How does a small protein grip a surface crowded with negative charge? The target here, an RNA-binding protein from Peptococcus, offers a mostly helical site where aspartates and glutamates lie among nonpolar side chains. A binder must cover the greasy parts without cutting the carboxylates off from water or a polar partner.

The target sequence is: MTVLTKKQIKGLRKMAQTTKGTVQVGKSGVTDGTLINLNEALLAHELVKVTVLKNSTDAIGDIAEALADASEAVLVQVIGRQIVLYKQNPDKPFIELADL

The starting design, a 71-residue minibinder, is: PSREERRERVKRIFRGVNEDIKEYLKQDPNLPLRTLERMLLIVENSGVDDELSRELKEELRRRIARARAQQ

Folding the sequences together gives this model.
Amino acid sequence: MTVLTKKQIKGLRKMAQTTKGTVQVGKSGVTDGTLINLNEALLAHELVKVTVLKNSTDAIGDIAEALADASEAVLVQVIGRQIVLYKQNPDKPFIELADL
Amino acid sequence: PSREERRERVKRIFRGVNEDIKEYLKQDPNLPLRTLERMLLIVENSGVDDELSRELKEELRRRIARARAQQ
Repeated sequence: MTVLTKKQIKGLRKMAQTTKGTVQVGKSGVTDGTLINLNEALLAHELVKVTVLKNSTDAIGDIAEALADASEAVLVQVIGRQIVLYKQNPDKPFIELADL
Repeated sequence: PSREERRERVKRIFRGVNEDIKEYLKQDPNLPLRTLERMLLIVENSGVDDELSRELKEELRRRIARARAQQ
């Protein structure tokens, strides 16, 4: 698991303002399909924004913890119904942590 | 809620996910290798240590070995 500095997390939060690659959590909550999609998105983009739809019944913090645990990602931010996760691609990193 | 209370709620989420995986494994004996590998990662990282999670890990490992041998 990557340990990020406060500066690195702040940089990732800024980057997340324009980040694409949305994964959704809806009525069914966190499913195996959700987690499979999230892992694919993290490999492709490293920084992923997950939207928890209003019809989801689980608490946002619980969802965020489940997503981070299952994907081995860093929880960068939870704002409203958006969860931002980061996981460095171990083979070909895209985001340069030194540049944050 | 306390950290322990939140952790128990998160474990309930994962128990539901593990039941879904059990059902997929039952429905499709020929799931692709990549899907099986993703499922194993999910079960391993859940932090749930019950009979279902142990059975899923064993079954997933068997299917992964079989799928790799067929490539």

Every structure and outcome here is computed, and none has been measured at the bench.

At the outset, the binder's first helix lays Val10, Ile13, Phe14 and Val17 across the target, with arginines near one end facing the target's Asp62, Glu65 and Asp69. Its second helix reaches the target's Leu35, Ile36, Glu40, Ala70 and Glu72. Each step mutates the current lead, meaning the best binder so far, and is judged against it.

How would you characterise the impact of p.Arg6Ile on the bound state?

Result: The bound state is predicted to be strongly destabilised, and the mutation is dropped. Arg6, in the first helix, lies against the target's Gly61 and forms a salt bridge with Asp62. With isoleucine, the binder cannot be placed reliably. A short, branched hydrocarbon is probably a poor substitute for a long, positive side chain beside these acids.

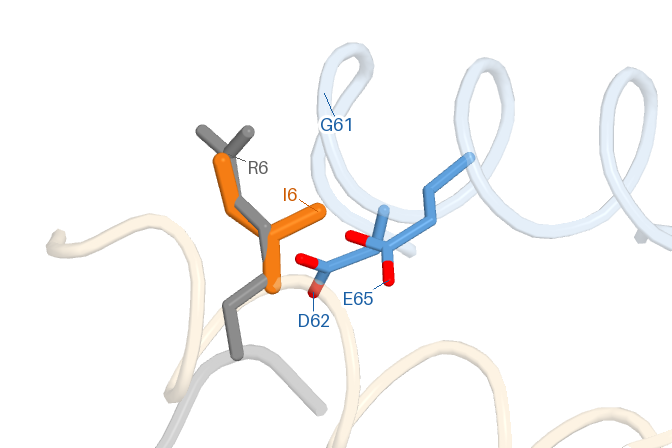
Here p.Arg6Ile is laid onto the earlier pose near the target's Gly61, Asp62 and Glu65, with the old side chain grey, the new one orange and target residues blue. Throughout, dashed lines are the polar contacts of just the one model drawn; some don't hold up in repeat predictions, and the text doesn't count them.

Does p.Glu51Lys favour or disfavour binding to the target?

Result: It is predicted to do neither, so Glu51 stays. Neither glutamate nor lysine at this third-helix position keeps in contact with the target. Reversing a charge away from the interface seems to count for little, even against an acidic site.

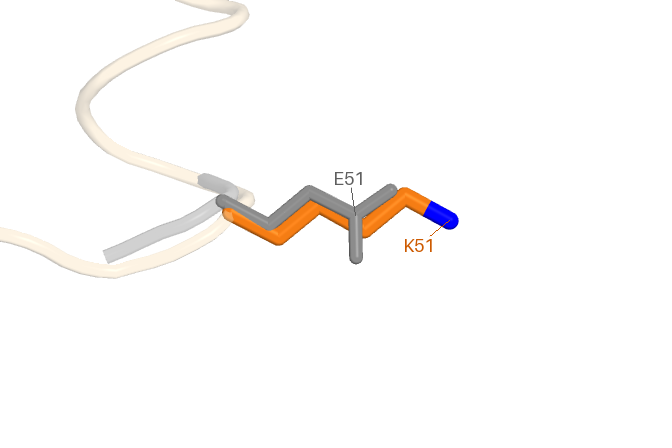
The mutation p.Glu51Lys is shown, with no target residue close enough to draw.

Does p.Val10Lys help or hurt?

Result: It hurts badly in the prediction and is discarded. Val10 nestles against the target's Asp62, Glu65 and Ala66, whereas the lysine variant has no dependable bound arrangement. Two acidic neighbours might seem to invite a cation, but the space appears better suited to a compact, nonpolar group.

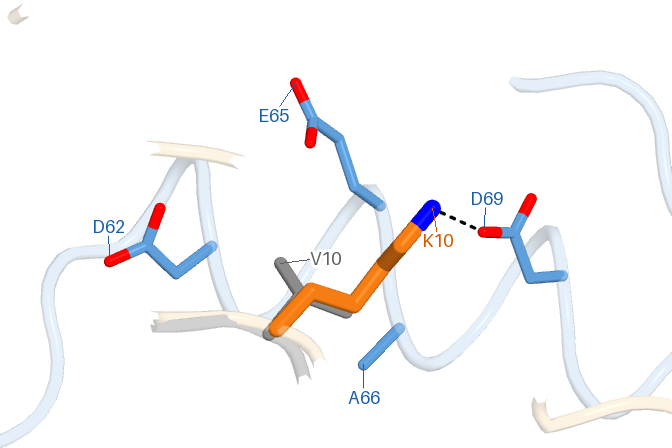
The mutation p.Val10Lys is shown with the target's Asp62, Glu65, Ala66 and Asp69.

What does p.Arg6Asp do to the bound state?

Result: The modelled bound state is greatly destabilised, and Arg6 is retained. Aspartate would put a negative charge where arginine pairs with the target's Asp62, and no trustworthy complex emerges. Repulsion may contribute, but neutral isoleucine fares very poorly too, so losing arginine's charge and reach is the likelier common cause.

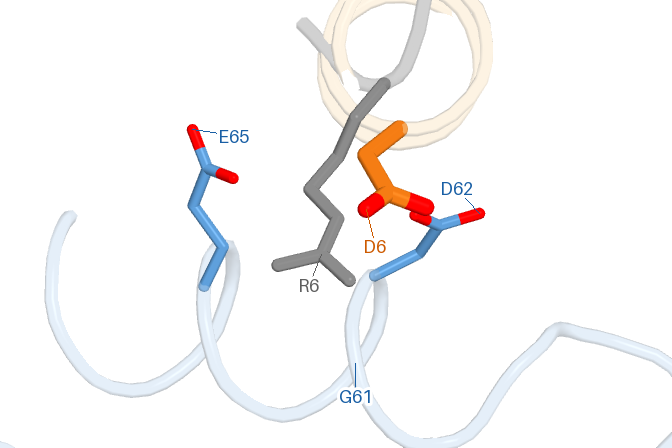
Here p.Arg6Asp is laid onto the earlier pose beside the target's Gly61, Asp62 and Glu65.

Is binding favoured or disfavoured by p.Arg9Asn?

Result: Predicted binding is strongly disfavoured, and the lead is unchanged. Arg9, one helical turn beyond Arg6, both rests against the target's Asp62 and forms a salt bridge with it. With asparagine, the binder's position becomes uncertain. A short, neutral amide presumably cannot replace that pairing.

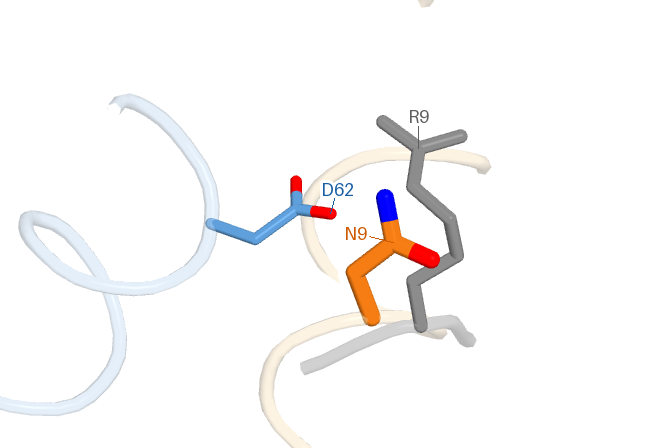
Here p.Arg9Asn is laid onto the earlier pose next to the target's Asp62.

Is p.Ile21Trp a help or a hindrance?

Result: It is a serious hindrance to modelled binding and is set aside. Ile21, further along the first helix, leans on the target's Asp32. The tryptophan variant fails to dock convincingly, perhaps because its rigid double ring needs more room than this spot offers.

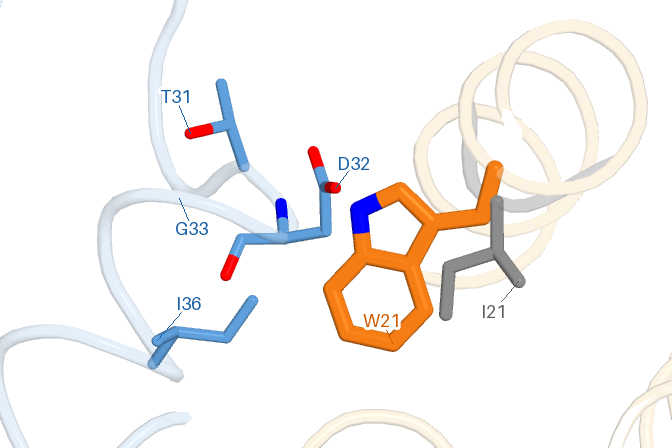
Here p.Ile21Trp is laid onto the earlier pose near the target's Thr31, Asp32, Gly33 and Ile36.

How do p.Ile21Leu, p.Arg34Gln and p.Leu60Ala together affect the bound state?

Result: The bound state is predicted to be stabilised, and all three enter the current lead. Leu21 keeps isoleucine's contact with the target's Asp32. Gln34, in the second helix, gives up arginine's salt bridge to the target's Glu40, while third-helix position 60 is clear of the target before and after.

Elsewhere, the binder's Leu41 now meets the target's Glu72, and its Asn45 trades a hydrogen bond to the backbone of Ala70 for bonds to Glu72 and the backbone of Asp69. The second helix may be settling differently, but no single mutation can take the credit.

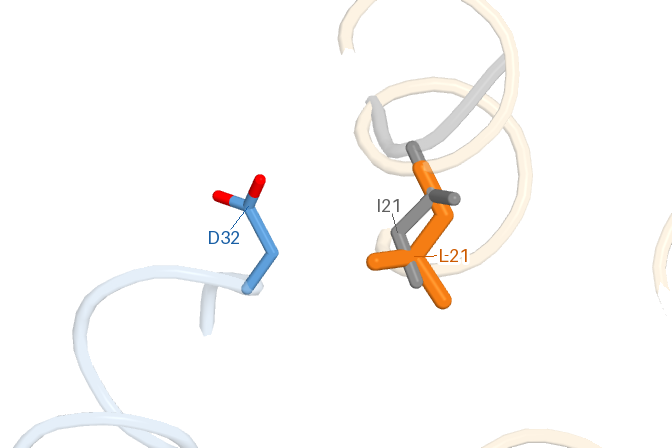
The mutation p.Ile21Leu is shown with the target's Asp32.

Does p.Asp50Ser favour or disfavour binding?

Result: It strongly disfavours computed binding, so Asp50 stays. This residue sits in the loop before the third helix and has no lasting contact with the target, yet the serine variant cannot be positioned with confidence. The contacts do not explain this; an effect on the binder's own fold is one possibility.

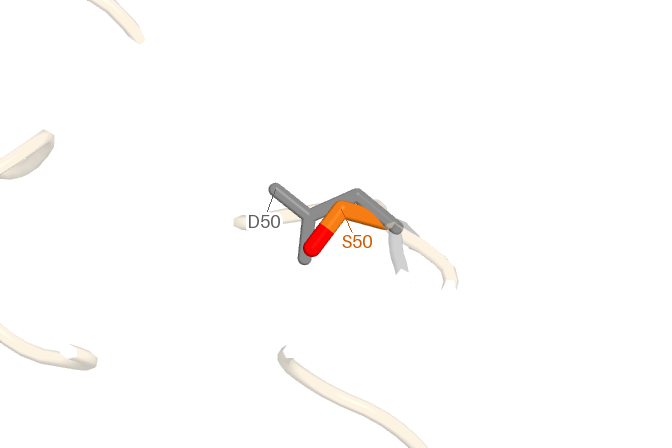
Here p.Asp50Ser is laid onto the earlier pose, with no target residue near enough to draw.

Does p.Tyr24Arg help or hurt?

Result: It helps in the prediction and joins the current lead. Tyr24, late in the first helix, only grazes the target's Asp32 and Ile36. Arginine forms a salt bridge with Asp32 and settles against Ile36, while the binder's Arg38 gains contact with the target's Glu40. Arginine plausibly suits this mixed patch because it carries a charged tip on a hydrocarbon stem.

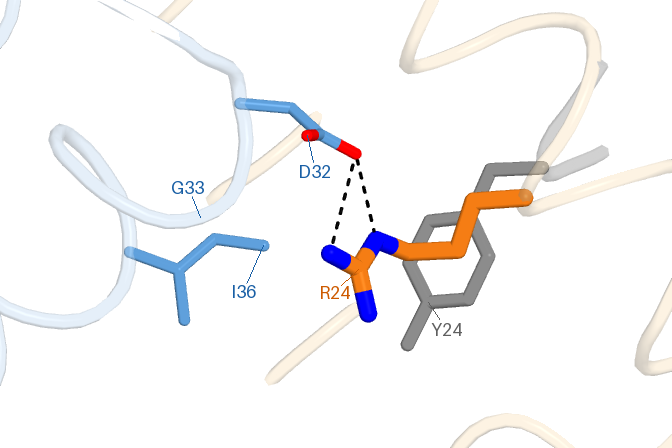
The mutation p.Tyr24Arg is shown with the target's Asp32, Gly33 and Ile36.

How would you characterise the impact of p.Leu41Tyr on the bound state?

Result: The modelled bound state is destabilised, and leucine is kept. Leu41, in the second helix, touches the target's Glu72. Tyrosine spreads over Ala70, Ser71 and Glu72 and hydrogen-bonds to the last. However, the binder's Asn45 loses its bonds to Glu72 and the Asp69 backbone, and Arg24 leaves Ile36. The larger ring seems to win its own contacts at the expense of others.

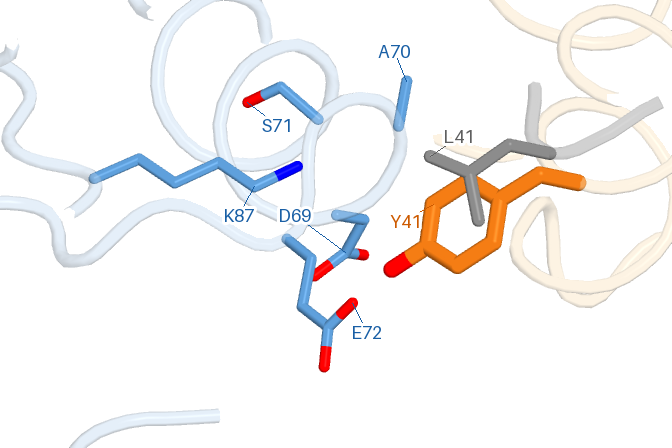
The mutation p.Leu41Tyr is shown with the target's Asp69, Ala70, Ser71, Glu72 and Lys87.

Is binding favoured or disfavoured by p.Val17His?

Result: It is heavily disfavoured in the prediction, and Val17 remains. This first-helix valine fits against the target's Val30, Thr31, Asp32 and Leu35. Histidine leaves the binding geometry unresolved, probably because a larger, polar ring is ill matched to such a close, partly greasy niche.

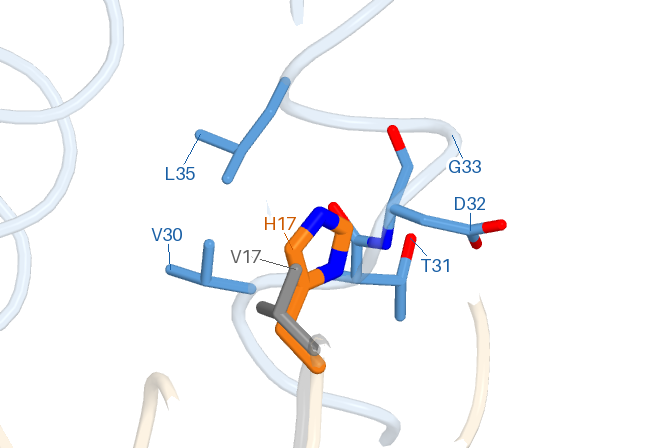
Here p.Val17His is laid onto the earlier pose among the target's Val30, Thr31, Asp32, Gly33 and Leu35.

Does p.Arg3Tyr help or hurt?

Result: Neither, as computed, and it is not adopted. At the start of the first helix, neither residue holds on to the target. The binder's Arg6 switches its salt bridge from Asp62 to Glu65, suggesting that either target acid can serve as its partner.

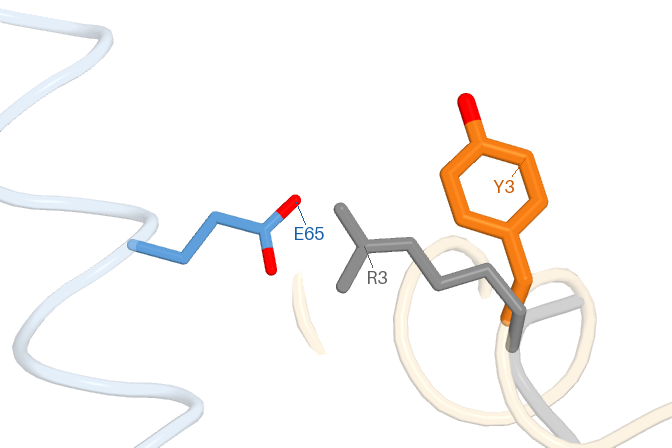
The mutation p.Arg3Tyr is shown with the target's Glu65.

What happens to the bound state with p.Val10Arg?

Result: It is predicted to be sharply destabilised, so Val10 stays. Arginine exchanges valine's contacts with the target's Asp62, Glu65 and Ala66 for contact and a salt bridge with Asp69. Meanwhile the binder's Arg6 loses its bridge to Asp62, Phe14 parts from Asp69, and Arg24 slips off Ile36. As with lysine, a long cation appears unable to replace valine's snug fit, even when it finds an acid.

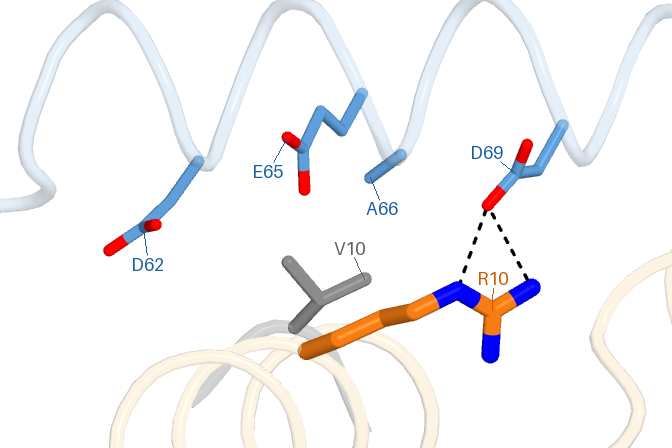
The mutation p.Val10Arg is shown with the target's Asp62, Glu65, Ala66 and Asp69.

Does p.Arg38Ile favour or disfavour binding to the target?

Result: It strongly favours predicted binding and becomes part of the current lead. In the second helix, Arg38 by now lies against the target's Asn39 and Glu40 without a salt bridge. Isoleucine contacts Ile36 and Asn39 instead, and the binder's Gln34 reaches the target's Leu43. Covering Ile36 with a compact hydrocarbon likely outweighs two losses: the contact between the binder's Ile13 and the target's Asp58, and Asn45's bond to the Asp69 backbone.

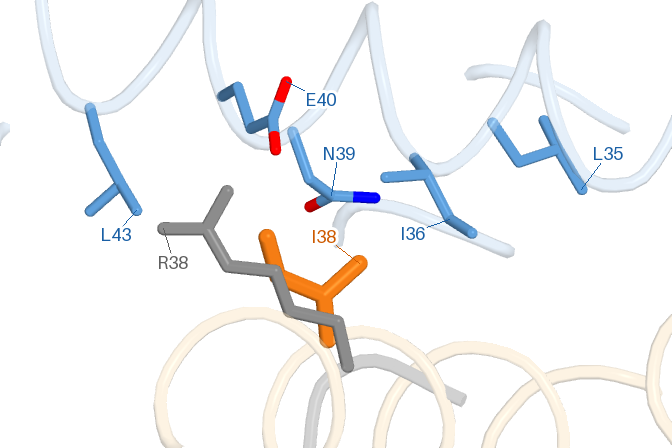
The mutation p.Arg38Ile is shown with the target's Leu35, Ile36, Asn39, Glu40 and Leu43.

Taken together, do p.Phe14Trp, p.Leu21Ile and p.Asn45Asp help or hurt?

Result: They hurt modelled binding severely, and none is kept. Phe14 covers the target's Ala66, Asp69 and Ala70; tryptophan adds a hydrogen bond to the Ala66 backbone but loses Ala70. Ile21 only brushes Asp32, where leucine sits firmly. Asp45 touches Ala70 and Glu72, but replaces asparagine's hydrogen bond to Glu72 with a close approach of like charges.

The binder's Met39 gains the target's Ile36, while Arg24, Gln34 and Leu41 lose Ile36, Leu43 and Ser71 respectively. Repulsion is a reasonable suspect, though the three effects cannot be separated.

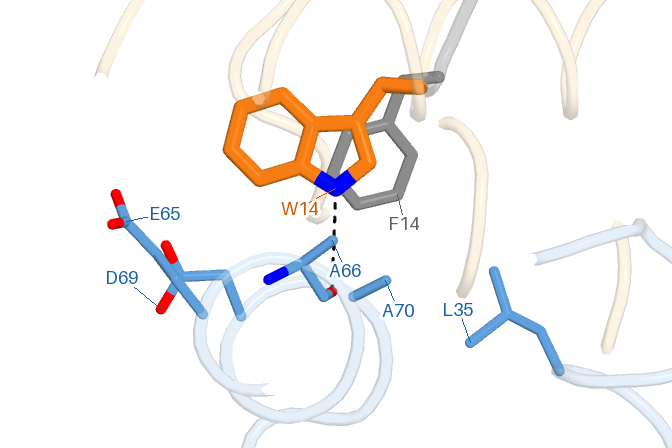
The mutation p.Phe14Trp is shown with the target's Leu35, Glu65, Ala66, Asp69 and Ala70.

How does p.Arg7His affect the bound state?

Result: The computed bound state is essentially unaltered, and Arg7 stays. This first-helix arginine bridges to the target's Glu65 and Asp69, whereas histidine makes no regular contact. Those bridges apparently add little, perhaps because water competes well for these charges.

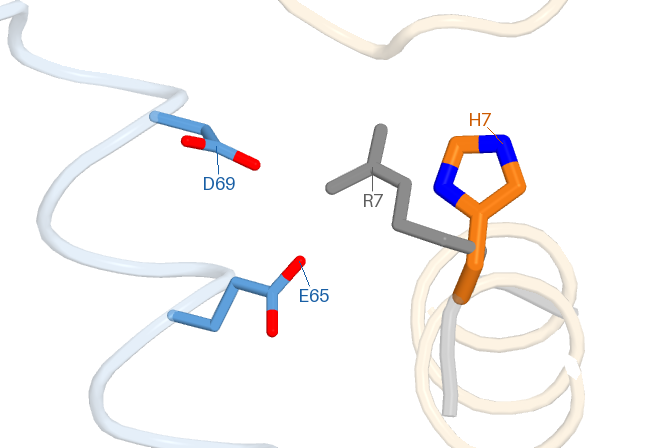
The mutation p.Arg7His is shown with the target's Glu65 and Asp69.

Is binding favoured or disfavoured by p.Asn18His?

Result: Neither is predicted, and the lead keeps Asn18. Although it adjoins Val17, position 18 does not engage the target with either side chain. The binder's Arg6 picks up a contact with the target's Glu65, to no evident benefit.

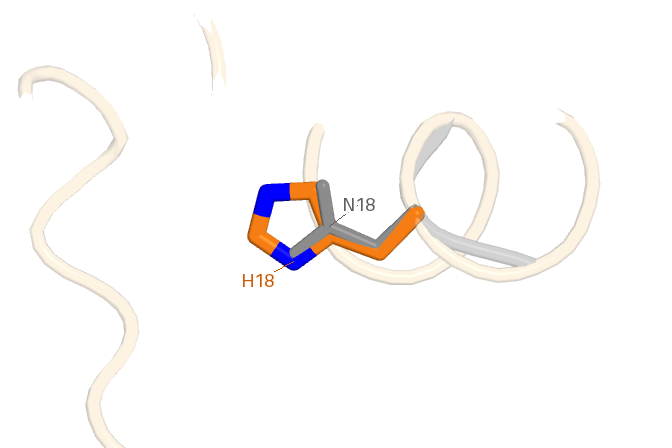
The mutation p.Asn18His is shown, with no target residue within drawing range.

Do p.Arg7Gln, p.Gln34Asp and p.Ile42Leu together help or hurt?

Result: They hurt in the prediction and are left out. Gln7 loses arginine's bridges to the target's Glu65 and Asp69, and Asp34 loses glutamine's contact with Leu43. Leu42, in the second helix, keeps isoleucine's contact with Leu35 and adds Ala70. The binder's Asn45 shifts its hydrogen bond from Glu72 to the Ala70 backbone, and Leu41 leaves Ser71. Since histidine is tolerated at position 7, the other two mutations seem likelier causes, but none is tested alone.

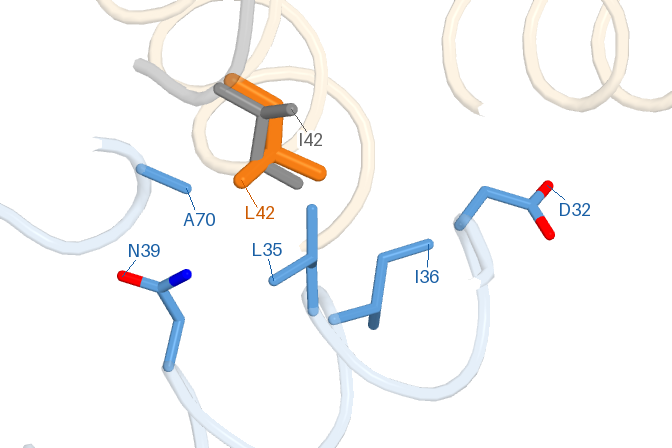
The mutation p.Ile42Leu is shown with the target's Asp32, Leu35, Ile36, Asn39 and Ala70.

The best design overall carries p.Ile21Leu, p.Tyr24Arg, p.Arg34Gln, p.Arg38Ile and p.Leu60Ala. It is predicted to bind far better than the starting design, through a confidently modelled interface.

Its sequence is: PSREERRERVKRIFRGVNEDLKERLKQDPNLPLQTLEIMLLIVENSGVDDELSRELKEEARRRIARARAQQ

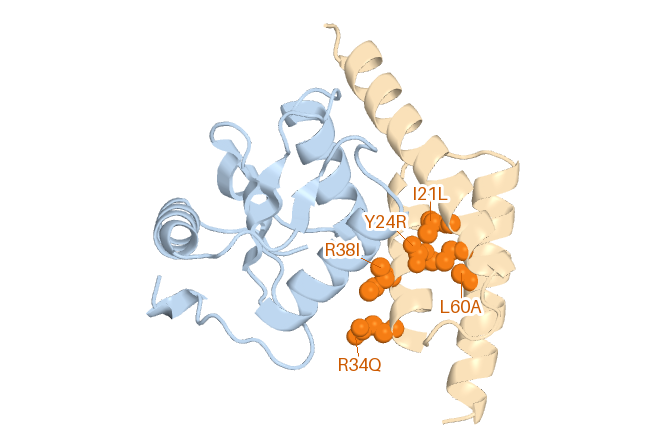
The whole final complex is shown, with the target pale blue, the binder pale orange and side chains that differ from the start as orange spheres.

So what does this target want from a binder? The predictions favour a closely fitted nonpolar centre. On the binder, that means small Val10 against the target's Ala66, small Val17 against Val30 and Leu35, an aliphatic residue at 21, and Ile38 over Ile36. The binder's Ile13, Phe14 and Ile42 complete this surface, though none is varied alone.

Around that centre, the predictions favour binder arginines at 9, facing the target's Asp62, and at 24, facing Asp32. Arg6 also resists replacement early on, although it holds no steady contact in the final model, while Arg7's bridges appear dispensable. Near the target's Glu72, the favoured design uses leucine at 41 and a neutral hydrogen-bonding asparagine at 45.

The predictions argue against long cations at 10, bulky rings at 17, 21 or 41 and, less certainly, new acids facing the target's carboxylates. They also caution against assuming that a residue outside the interface, such as the binder's Asp50, is free to change.